The target is an FHA domain-containing protein from Cyanophyceae, and the sequence shown may be just one domain of it.

Target sequence: MSQPTQPDSVTQLQAHQPRLVHVRTGTVVQIPRHQNVLLMGKPNDHLPPDINVAVFPDADVVSRIHARLVVQDAQLAIEDMGSTNGTYVNGQRLRPGERCSLQVGDWIALGKEDKVTFLLQQE

Starting nanobody (VHH), numbered sequentially rather than by an antibody scheme: EVQLVESGGGLVQPGGSLRLSCVGSGRTYNPRSTGWYRQAPGQEPEFLARILSDGDTGYADSVKGRFTISRDLAKSTVYLQMDYLKPEDTAVYYCNALIRGRRGSAWGQGTQVTVSS

All structures and outcomes here are computed predictions, with no binding measurements behind them.

The first variant, R50L in the binder's CDR2, ranks far lower than the starting design, which remains the reference. Arg50 lies against the target's Val23 and Arg24 and forms a hydrogen bond with the Val23 backbone. Leucine is shorter and its side chain cannot make that bond, which may explain the loss, though the variant cannot be placed reliably on the target.

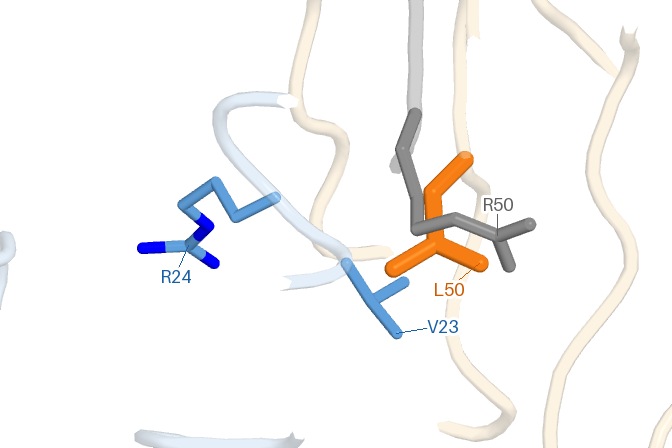
R50L beside target Val23 and Arg24, with the old side chain in gray, the new one in orange and target residues in blue. Dashes in these pictures mark polar contacts in a single prediction; the description keeps to bonds found in a majority of the models.

R102P, in CDR3, is predicted to impair binding. Arg102 uses its backbone to form a hydrogen bond with the target's Trp107. Proline lacks an amide hydrogen and restricts backbone shape, so it may disrupt this pairing, but there is no dependable model of the complex to confirm it.

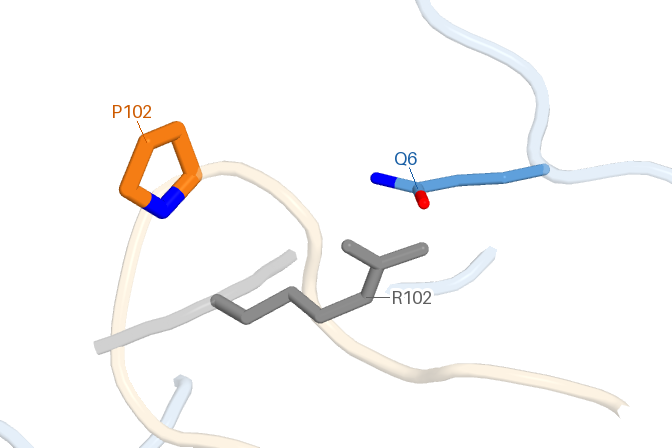
R102P laid onto the reference pose, with target Gln6 drawn.

With R50Y, the modelled interaction gets much weaker. Tyrosine is large and can donate a hydrogen bond, yet no convincing binding arrangement emerges. Its rigid ring is probably a poor substitute for the flexible, charged arginine beside target Val23 and Arg24.

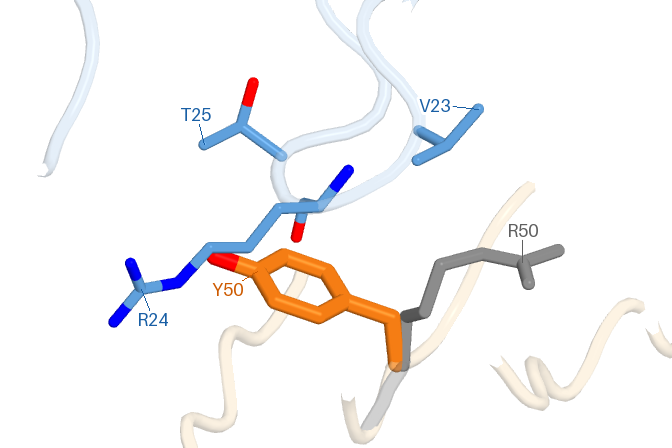
R50Y laid onto the reference pose, near target Val23, Arg24 and Thr25.

R32W, in CDR1, is predicted to improve binding and becomes the reference. Arg32 rests on the target's Trp107 and forms salt bridges with its Glu113 and Asp114. Tryptophan gives up the salt bridges but still touches all three residues, and it adds contact with target Gly91 and a hydrogen bond to Thr117. The binder's Ser53 also gains a backbone hydrogen bond to Asp114. A broad ring seems to suit this patch better than a positive charge.

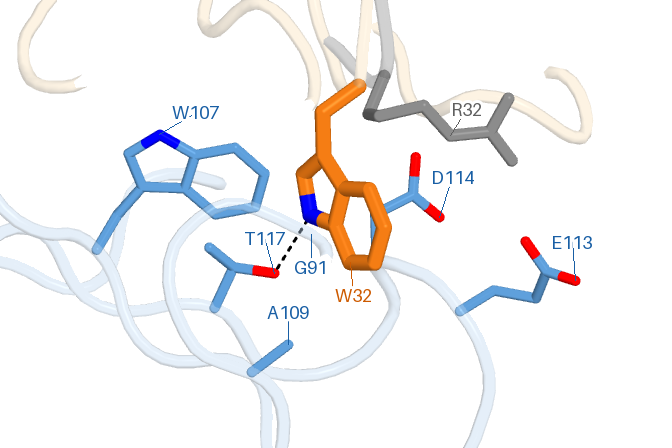
R32W among target Gly91, Trp107, Glu113, Asp114 and Thr117.

The CDR2 change L52R ranks lower than this new reference. Leu52 sits against target Arg24 and Asp114. Arginine reaches a salt bridge with target Asp58 but brings its charge close to the target's Arg24 and Lys115. Although binder Ser33 gains a hydrogen bond to Asp114, Ser53 loses both of its own, and Arg50 loses its bond to Val23. Repulsion and disturbed neighbours probably outweigh the gains.

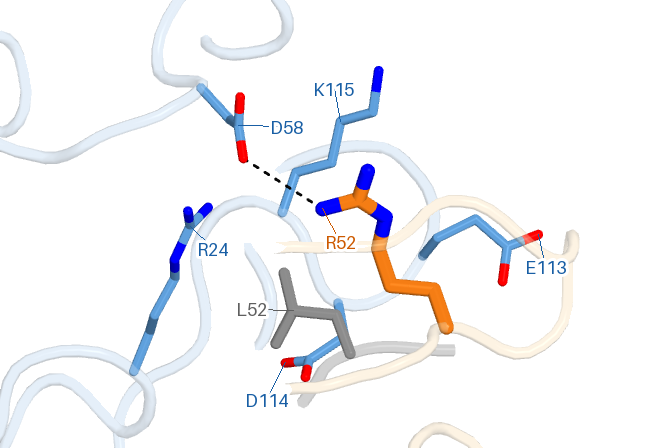
L52R with target Arg24, Asp58, Asp114 and Lys115.

W32E is predicted to impair binding severely, and the variant has no well-defined position on the target. The change removes the ring that covers target Gly91 and Trp107. It would also put a negative charge beside the target's Glu113 and Asp114, so lost packing and repulsion are both plausible causes.

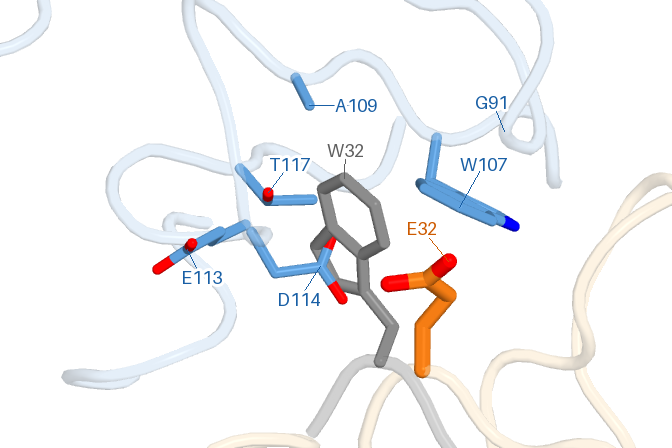
W32E near target Gly91, Trp107, Glu113 and Asp114.

The modelled interaction gets weaker with D56G, in CDR2. Asp56 has mixed surroundings, forming a salt bridge with target Lys115 while lying near the like-charged target Asp58. Glycine removes both effects and only grazes target Arg24, which suggests that the aspartate is helpful on balance.

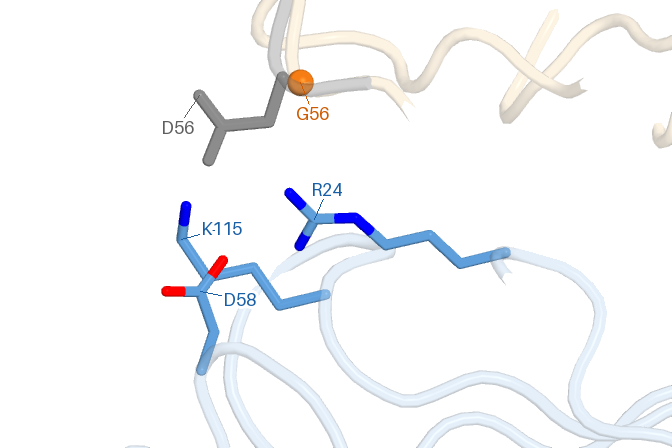
D56G beside target Arg24, Asp58 and Lys115.

S53A, in the same loop, ranks far lower. Ser53 holds the target's Asp114 through two hydrogen bonds, one from its side chain and one from its backbone. Alanine lacks only the hydroxyl, yet it keeps no lasting contact with the target. The hydroxyl may therefore also position the loop for the backbone bond.

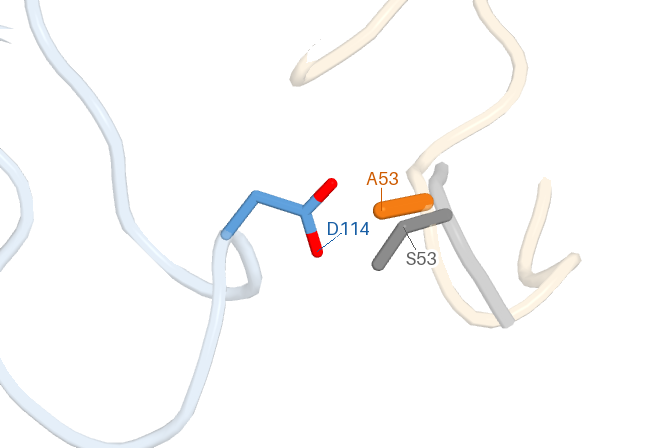
S53A and target Asp114, with the old binder laid onto the new pose.

R50L, now made alongside Trp32, is predicted to impair binding. This time the leucine can be located: it touches target Arg24 but loses both the packing and the hydrogen bond that arginine makes with Val23. That supports the idea that position 50 needs reach and a polar tip.

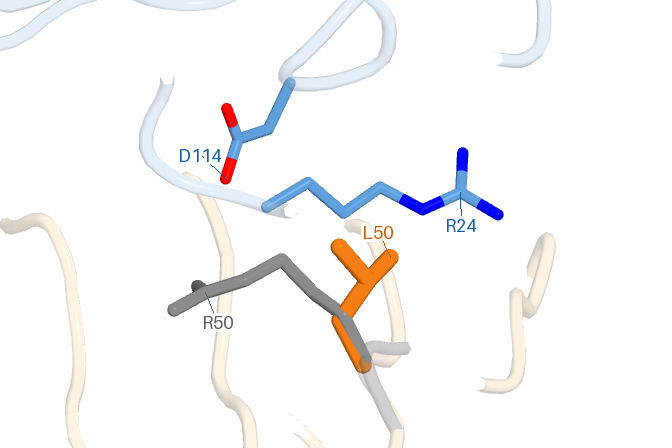
R50L near target Arg24 and Asp114, with the old binder laid onto the new pose.

W32L makes the modelled interaction much weaker. Leucine still meets target Trp107, Glu113 and Asp114, but the contact with Gly91 and the hydrogen bond to Thr117 are gone. Hydrophobic character alone appears insufficient without the indole's broad face and NH group.

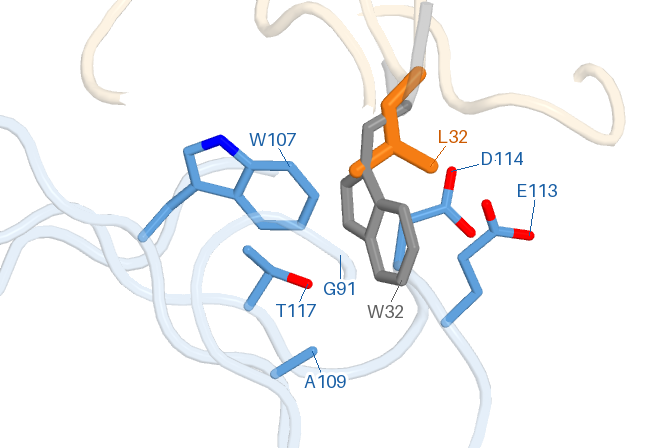
W32L among target Gly91, Trp107, Glu113, Asp114 and Thr117.

The D56W variant ranks far below the reference. Tryptophan cannot replace the aspartate's salt bridge to target Lys115, and its bulk may be hard to fit among these charged residues. Crowding remains a guess, because the modelled placement is unreliable.

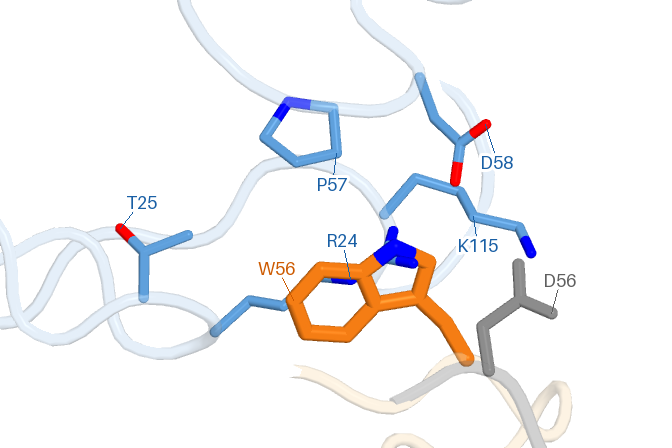
D56W laid onto the reference pose, near target Arg24, Pro57, Asp58 and Lys115.

D56Y is predicted to impair binding greatly. It too removes the charge that pairs with target Lys115 and leaves the binder's placement uncertain. Both aromatic residues fare worse than glycine, suggesting a cost for bulk beyond the loss of charge.

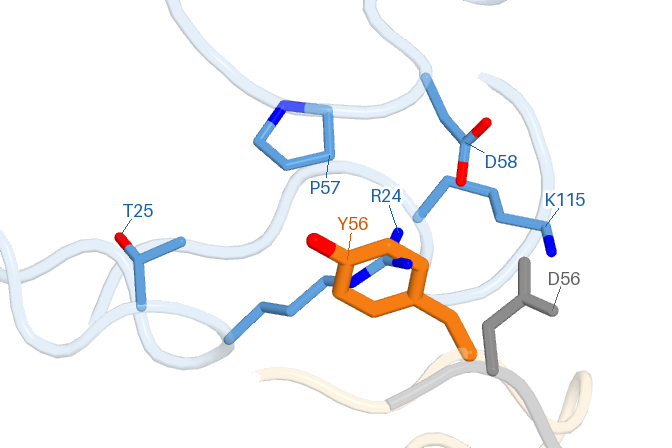
D56Y laid onto the reference pose, near target Arg24, Pro57, Asp58 and Lys115.

With G58R, in CDR2, the modelled interaction gets much stronger, and the reference now carries both R32W and G58R. Gly58 hardly reaches target Arg24, whereas arginine lies against it and forms a salt bridge with the target's Asp58, despite the nearby positive charges of Arg24 and Lys115.

The binder also shifts. Its Trp32 gains contact with target Tyr88 and its Ser33 forms a hydrogen bond with Asp114, while its Phe47 leaves target Thr25 and Gly26 and its Arg50 loses the bond to Val23. Arginine at position 52 meets the same three charged target residues as Arg58 yet ranks lower, so the benefit seems to depend on where the side chain starts from.

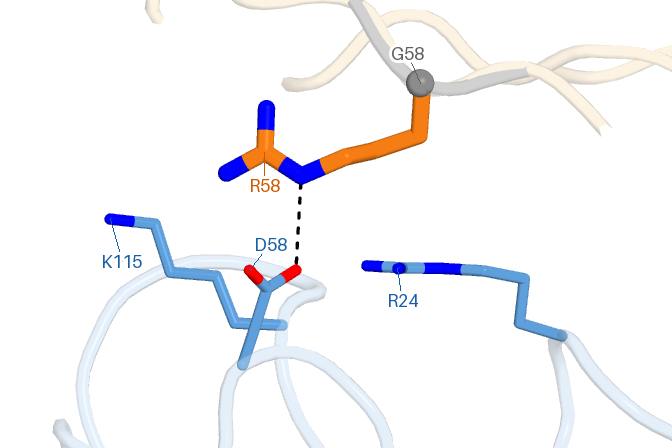
G58R with target Arg24, Asp58 and Lys115, the old binder laid onto the new pose.

S105L, in CDR3, ranks higher and joins the reference. Ser105 has no consistent partner, while leucine settles against the target's Val23, plausibly burying nonpolar surface that was going unused. Elsewhere, binder Trp32 gains contact with target Lys112, and the framework residue Tyr37 gains a hydrogen bond to the backbone of target Arg24.

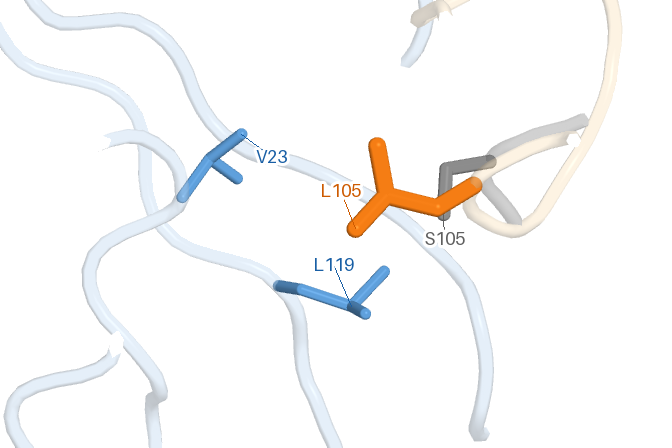
S105L beside target Val23 and Leu119.

R58V is predicted to impair binding sharply. Valine keeps contact with target Arg24 but has neither the length nor the charge to pair with target Asp58. The new Trp32 and Tyr37 contacts disappear, as does that between binder Leu98 and target Thr117. Binder Asp56 regains its salt bridge with Lys115, evidently without making up the difference.

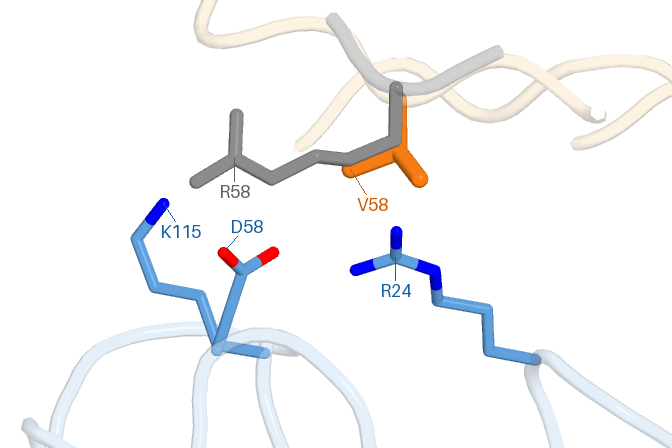
R58V near target Arg24, Asp58 and Lys115.

R102Y leaves the ranking essentially unchanged, and the reference keeps Arg102. Tyrosine makes the same backbone hydrogen bond to target Trp107 as arginine. Taken with the proline result, this suggests that the backbone matters here much more than the side chain.

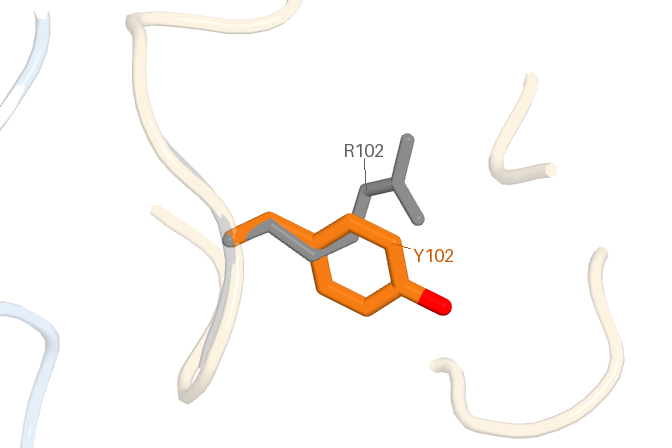
R102Y, with no target residue close enough to be drawn.

The reversal R58G ranks far lower. The salt bridge to target Asp58 is lost, and glycine only brushes Arg24. The binder shifts again, with Phe47 returning to target Thr25 and Gly26, Trp32 leaving Tyr88 and Lys112, and Ser33 losing its bond to Asp114. Even with Leu105 present, the favored arrangement appears to depend on position 58.

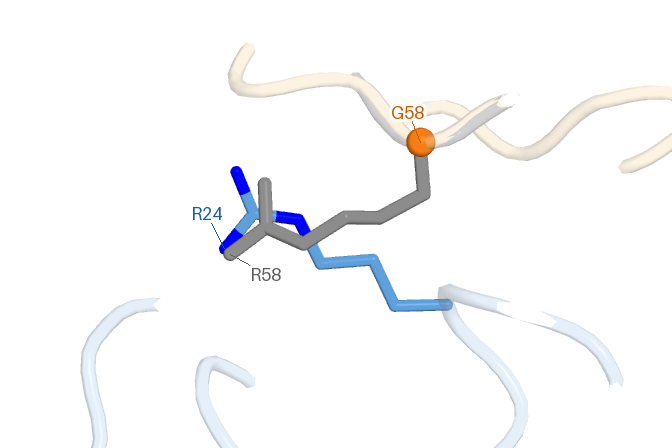
R58G and target Arg24, with the old binder laid onto the new pose.

L98F, in CDR3, weakens the modelled interaction. Leu98 fits against target Val23, Trp107 and Thr117, and phenylalanine keeps all three while adding Asp114. Binder Trp32 gains a hydrogen bond to the backbone of target Glu113 but loses Lys112, and Tyr37 loses its bond to Arg24. The larger ring may nudge its neighbours out of place, so touching more of the target need not help.

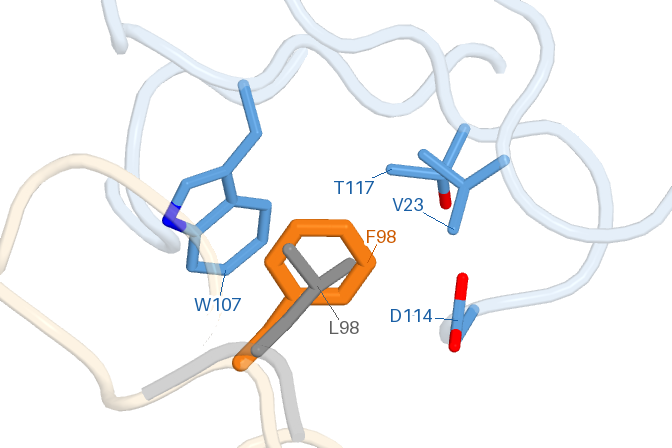
L98F among target Val23, Trp107, Asp114 and Thr117.

The R58Y variant ranks far lower than the reference. Tyrosine touches target Arg24 and Asp58 and forms hydrogen bonds with Asp58 and Lys115, but it cannot form a salt bridge. Among other rearrangements, binder Tyr37 loses its bond to Arg24 and Phe47 loses its contact there. Glycine, valine and tyrosine all fall well short, which points to a positive charge on a long side chain as the useful feature.

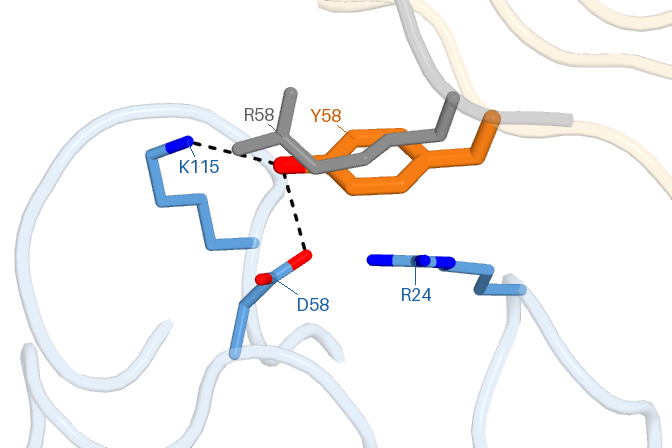
R58Y beside target Arg24, Asp58 and Lys115.

The best design overall carries R32W, G58R and S105L. It ranks far higher than the start, and its interface is modelled with confidence.

Final sequence: EVQLVESGGGLVQPGGSLRLSCVGSGRTYNPWSTGWYRQAPGQEPEFLARILSDGDTRYADSVKGRFTISRDLAKSTVYLQMDYLKPEDTAVYYCNALIRGRRGLAWGQGTQVTVSS

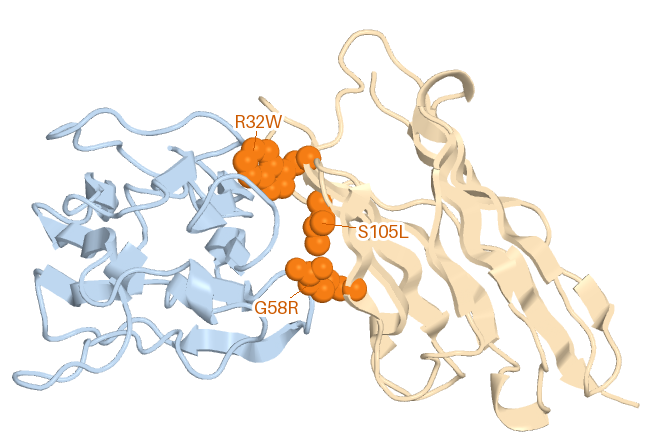
The final complex, with the target in pale blue, the binder in pale orange and the side chains from R32W, G58R and S105L as orange spheres.

Against this target, the predictions favor a broad aromatic side chain at binder position 32, where tryptophan spreads across target Tyr88, Trp107 and Lys112 to Asp114. They favor arginine at 58 to pair with the target's Asp58, and leucines at 98 and 105 against its Val23. In the final model, binder Ser33 and Arg50 engage target Asp114, and Tyr37 bonds to the backbone of Val23 and Arg24. CDR3 adds backbone hydrogen bonds from positions 101, 102 and 104, along with a salt bridge from Arg103 to target Asp106.

The predictions also favor keeping Arg50, Leu52, Ser53 and Asp56, although these were varied only before the binder shifted, and the last two are not among the final contacts. They argue against leucine or glutamate at 32, uncharged residues at 58, aromatic bulk at 50, 56 or 98, and proline at 102, where tyrosine is tolerated. A new contact seems to pay off only when it suits the fit of the interface as a whole.